# A minibinder against a Bathyarchaeota UPF0033 protein

A tyrosine at the start of a helix, just after a cysteine and a proline, marks this site on the UPF0033 domain-containing protein from Candidatus Bathyarchaeota archaeon. An 86-residue minibinder meets the site mainly through its third and fourth helices.

Target sequence: MSIKFEKIGEGHFLLEILGYTCPYPTLYTVKTLSKLSSGDLLEVVTDSRPSCETIPQTVEKKGYKVLGVTQIGKALWKMTIKI

Starting binder: MSMKEYFKRFVREFKAALKEGDEERVNKLIREFHRRFPKYMSISSDSDLSAEEREEYEEFYDGFADVLAQLDDKEAKLFMELLAAQ

All structures and outcomes here are computed by a predictive model, and none is measured in the lab. Each candidate mutates the running best binder, initially the starting design.

## 1. Phe64Tyr+Leu83Met

Phe64Tyr+Leu83Met is predicted to impair binding severely. Binder Phe64 originally rests against target Tyr24 and Leu27, with binder Leu83 also on Tyr24. The candidate cannot be placed reliably. Burying a new hydroxyl may be costly, but the two mutations are not separated.

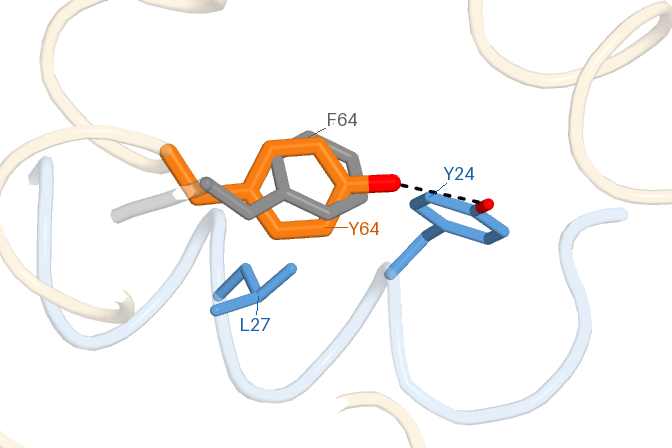
Phe64Tyr, with the old side chain gray, the new one orange, and target Tyr24 and Leu27 blue. The close-ups each come from a single predicted structure, whose polar contacts are dashed; the text counts only contacts that most of the models share.

## 2. Ser42Arg+Lys77Gln+Met80Leu

With Ser42Arg+Lys77Gln+Met80Leu, predicted affinity falls. Target Ile3 loses both its backbone hydrogen bond from binder position 77 and its packing with position 80, perhaps because leucine lacks methionine's reach. Arginine, like the serine before it, only grazes target Cys22.

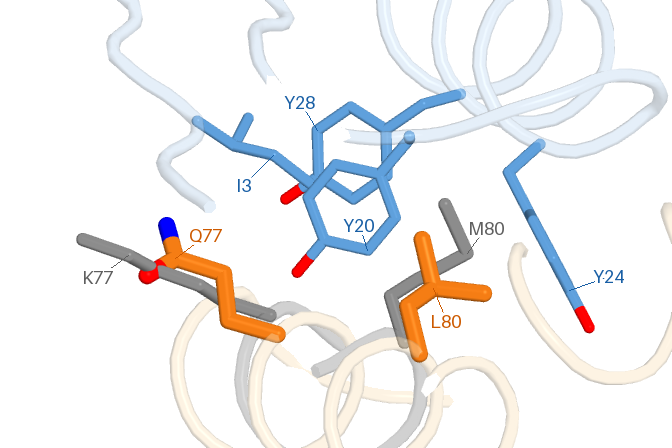
Met80Leu and Lys77Gln with target Ile3, Tyr20, Tyr24 and Tyr28.

## 3. Ser42Lys+Leu83Ala

Ser42Lys+Leu83Ala is expected to be a weaker binder. The lysine finds no lasting partner, while the alanine still touches target Tyr24 but probably covers less of it. New contacts elsewhere, including a hydrogen bond from binder His34 to that tyrosine, do not compensate.

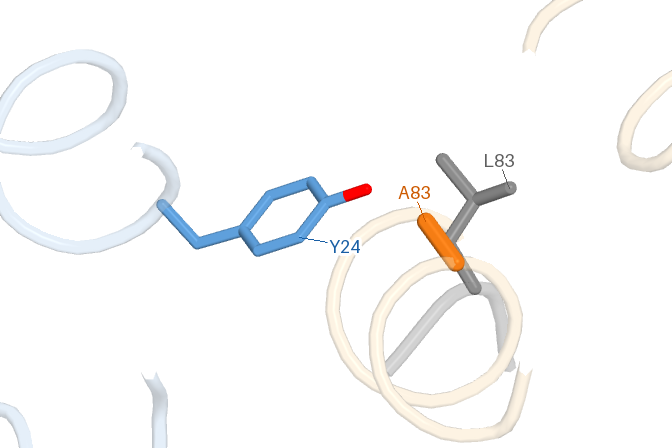
Leu83Ala beside target Tyr24.

## 4. Met80Asp

Met80Asp is predicted to destabilize the complex greatly. The methionine lies among target Ile3, Tyr20, Tyr24 and Tyr28, and no dependable pose survives its replacement. A short, charged side chain probably underfills this hydrophobic pocket and pays heavily for shedding water.

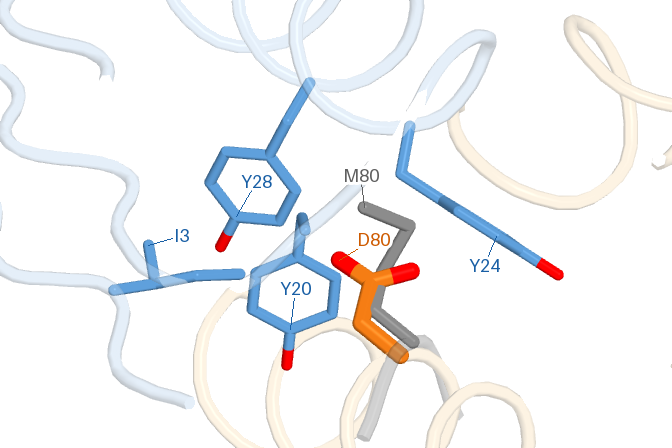
Met80Asp laid onto the earlier pose, with target Ile3, Tyr20, Tyr24 and Tyr28.

## 5. Phe37His+Asp72Gly+Leu83Thr

Phe37His+Asp72Gly+Leu83Thr is less likely to bind, by the model. The threonine keeps contact with target Tyr24 and adds hydrogen bonds to it, while the two loop positions contribute little contact before or after. Polar bonds may be a poor trade for leucine's bulk, or the loop mutations may unsettle the binder.

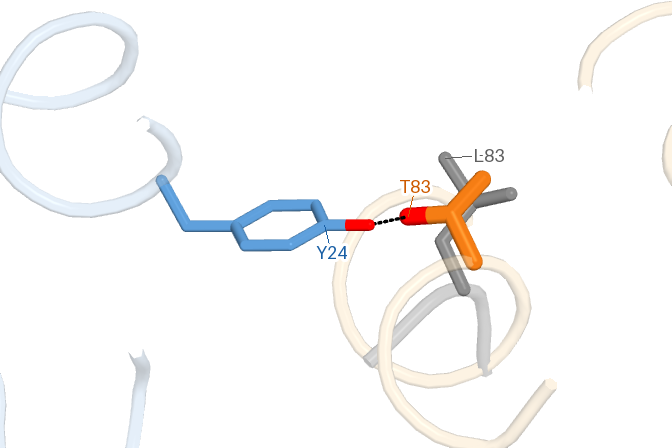
Leu83Thr beside target Tyr24.

## 6. Met41Ile+Ile43Phe+Tyr61Val

Met41Ile+Ile43Phe+Tyr61Val is predicted to impair binding. In the running best, binder Met41 and Tyr61 both touch target Pro23, Tyr61 also meets target Leu27, and binder Ile43 is peripheral. The candidate's placement is uncertain. Valine may be too short here, though any of the three mutations could be responsible.

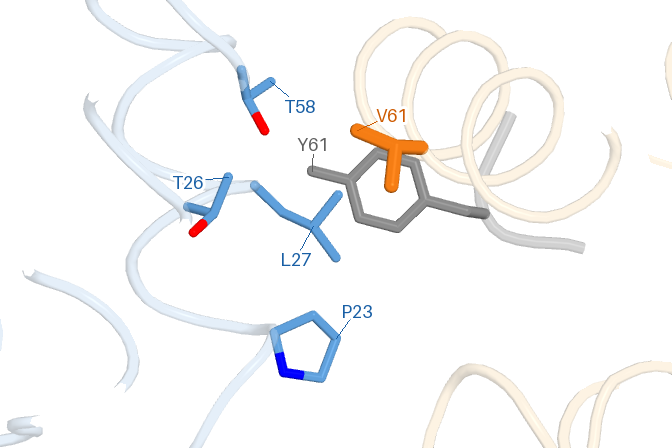
Tyr61Val with target Pro23, Thr26, Leu27 and Thr58.

## 7. Ala65Pro+Lys77Arg+Ala84Glu

For Ala65Pro+Lys77Arg+Ala84Glu, predicted affinity falls steeply. Beforehand, binder Lys77 holds target Ile3 and binder Ala84 sits against target Met1 and Tyr20; afterwards no convincing complex emerges. Proline could disrupt helix 3, and glutamate brings charge to a largely nonpolar patch.

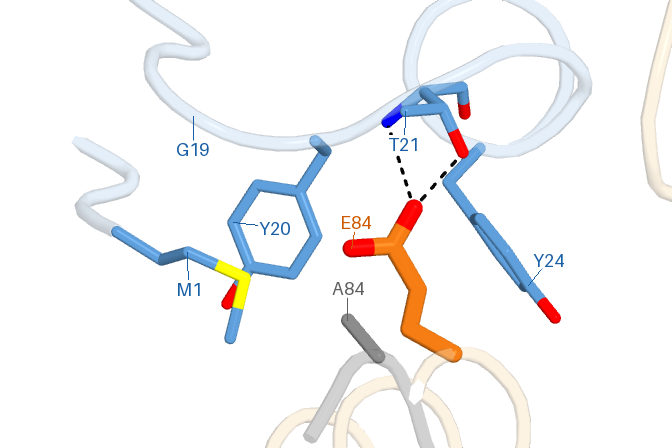
Ala84Glu near target Met1, Tyr20 and Tyr24.

## 8. Ala76Trp+Lys77Phe

Ala76Trp+Lys77Phe is expected to be a much weaker binder. The original alanine fits against target Tyr28 and Lys31, where tryptophan probably lacks room. Phenylalanine's side chain also cannot replace lysine's hydrogen bond to target Ile3. Without a trustworthy pose, both explanations remain tentative.

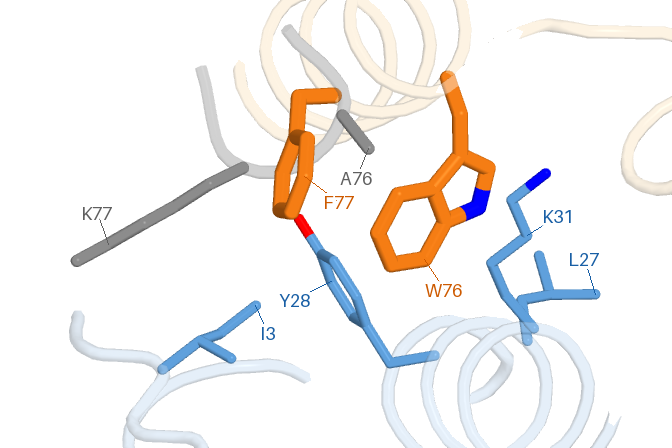
Ala76Trp and Lys77Phe with target Ile3, Leu27, Tyr28 and Lys31.

## 9. Glu81Phe

Glu81Phe is predicted to improve binding greatly. The glutamate, on helix 4, hardly reaches target Met1 and Tyr20, whereas phenylalanine packs against Met1 and gains a backbone hydrogen bond with Tyr20. The ring probably extends the hydrophobic interface at its edge. This candidate becomes the running best.

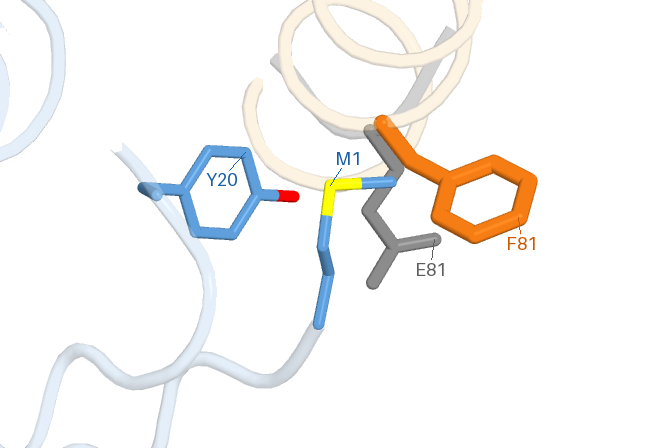
Glu81Phe with target Met1 and Tyr20.

## 10. Tyr61Asp

Tyr61Asp makes the design far less likely to bind, by the model. The tyrosine covers target Pro23 and Leu27, and with aspartate the binder finds no reliable position. As the valine candidate also suggests, this surface seems to need a longer side chain with nonpolar bulk.

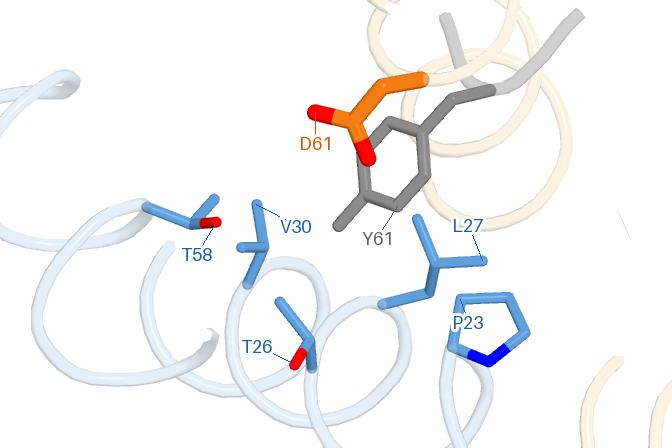
Tyr61Asp near target Pro23, Thr26, Leu27 and Val30.

## 11. Ala69Ile+Lys77Gln

With Ala69Ile+Lys77Gln, predicted affinity rises. Where alanine only brushes target Lys31, isoleucine reaches from helix 3 to pack against Lys31 and Ser34. Glutamine keeps contact with target Ile3 and adds Tyr28. Broader packing may explain the gain, but neither mutation is isolated, and Lys77Gln also appears in the less favored candidate 2. Both are carried forward.

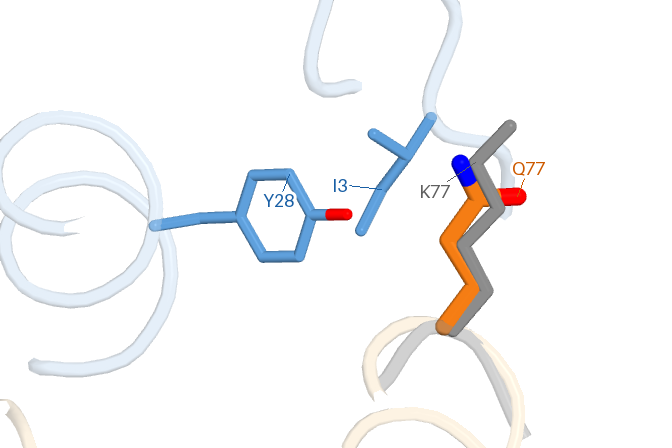
Lys77Gln with target Ile3 and Tyr28.

## 12. Phe64Met+Gln77Gly

Phe64Met+Gln77Gly is predicted to destabilize the complex substantially. Methionine keeps phenylalanine's contact with target Leu27 but misses Tyr24. Glycine gives up target Ile3 and Tyr28 and may loosen helix 4, consistent with binder Ala76 also losing Tyr28.

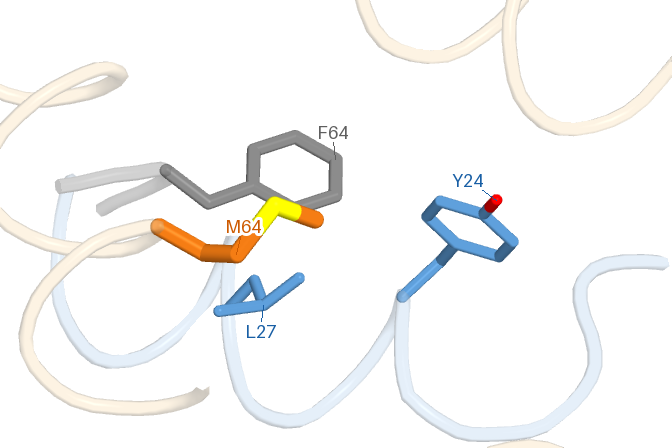
Phe64Met with target Tyr24 and Leu27.

## 13. Leu71Phe+Ala76Asp

Leu71Phe+Ala76Asp is predicted to impair binding severely. In the running best, binder Leu71 makes a backbone hydrogen bond to target Lys31, and binder Ala76 tucks against target Tyr28 and Lys31. The candidate has no credible pose. Together with candidate 8, this suggests that position 76 needs to stay small, though both carry a second mutation.

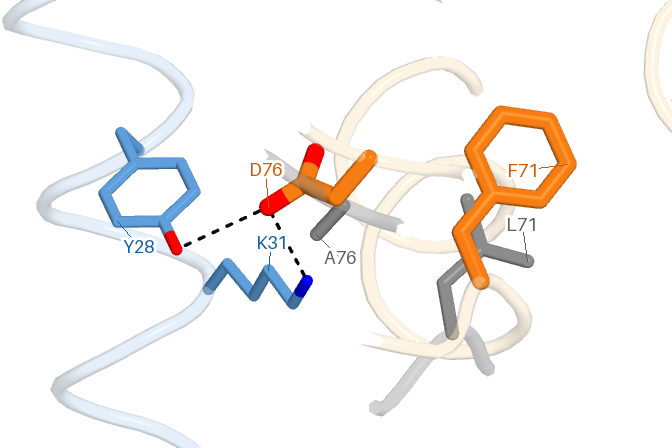
Ala76Asp and Leu71Phe with target Tyr28 and Lys31.

## 14. Leu68Val+Ile69Trp

Leu68Val+Ile69Trp is expected to be a far weaker binder. Tryptophan spreads over target Val30, Leu33, Ser34, Lys62 and Tyr64, but the binder shifts. Position 68 loses its backbone hydrogen bond to target Lys31, and binder Tyr61, Phe64 and Ala76 leave target Leu27, Tyr24 and Tyr28, respectively. Gains at the edge apparently cannot replace central packing.

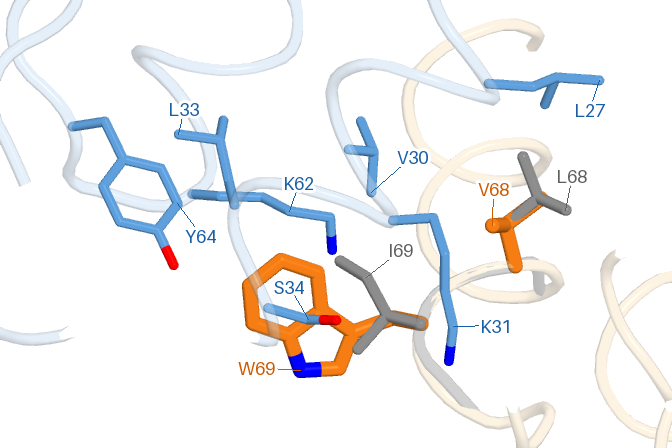
Ile69Trp and Leu68Val, with the old binder laid onto the new pose, near target Leu27, Val30, Lys31 and Ser34.

## 15. Gln77Met+Ala84Glu

With Gln77Met+Ala84Glu, predicted affinity falls sharply. Methionine loses glutamine's contacts with target Ile3 and Tyr28, while glutamate leaves target Met1 and hydrogen-bonds to Tyr28. The pose moves, separating binder Tyr61 from target Leu27 and binder Phe64 from target Tyr24, which probably outweighs the new bond.

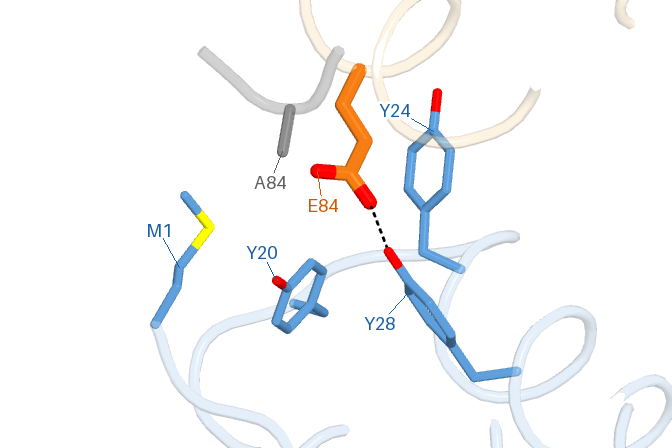
Ala84Glu with target Met1, Tyr20, Tyr24 and Tyr28.

## 16. Met41Leu+Glu58Asp+Tyr61Met

Met41Leu+Glu58Asp+Tyr61Met is predicted to stabilize the complex. Loop position 41 trades target Pro23 for Tyr24. Binder Asp58 forms a salt bridge with target Lys61, where glutamate has no steady partner, and binder Met61 touches target Pro23 as well as Thr26 and Leu27. Elsewhere, binder Asp62 pairs with target Lys62, and binder Gln77 hydrogen-bonds to target Tyr28. Flexible nonpolar packing and charge pairing may both contribute, and all three mutations are kept.

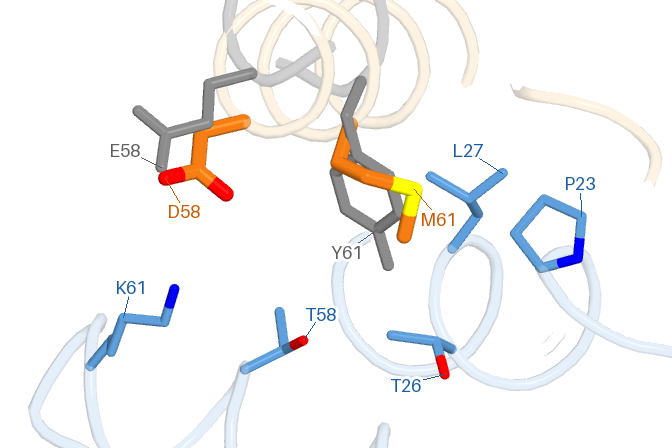
Tyr61Met and Glu58Asp with target Pro23, Thr26, Leu27, Thr58 and Lys61.

## The final design and what the target wants

Candidate 16 is the overall best and is expected to be a much stronger binder than the starting design. It carries Met41Leu+Glu58Asp+Tyr61Met+Ala69Ile+Lys77Gln+Glu81Phe.

Final binder: MSMKEYFKRFVREFKAALKEGDEERVNKLIREFHRRFPKYLSISSDSDLSAEEREEYDEFMDGFADVLIQLDDKEAQLFMFLLAAQ

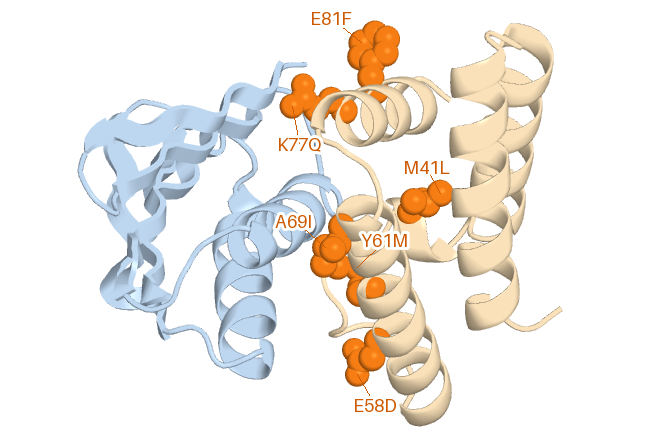
The final complex, with the target pale blue, the binder pale orange and side chains that differ from the start as orange spheres.

The predictions favor a nonpolar face over target Tyr24, Leu27 and Tyr28, built from binder Phe64, Leu68, Met80 and Leu83, with methionine or tyrosine at position 61. Hydrophobic extensions are also favored: most clearly binder Phe81 against target Met1, and possibly binder Ile69 against target Lys31 and Ser34.

Around this core, the preferred binder keeps alanine at 76 and 84 and a long polar side chain at 77, beside target Ile3. Its aspartates at 58, 62 and 73 pair with target lysines.

The clearest thing to avoid is aspartate at binder position 61 or 80. Combined mutations also argue, less directly, against shrinking position 83, enlarging 76 or 84, placing proline or glycine in the interface helices, and adding bulk that draws the binder away from target Tyr24 and Leu27.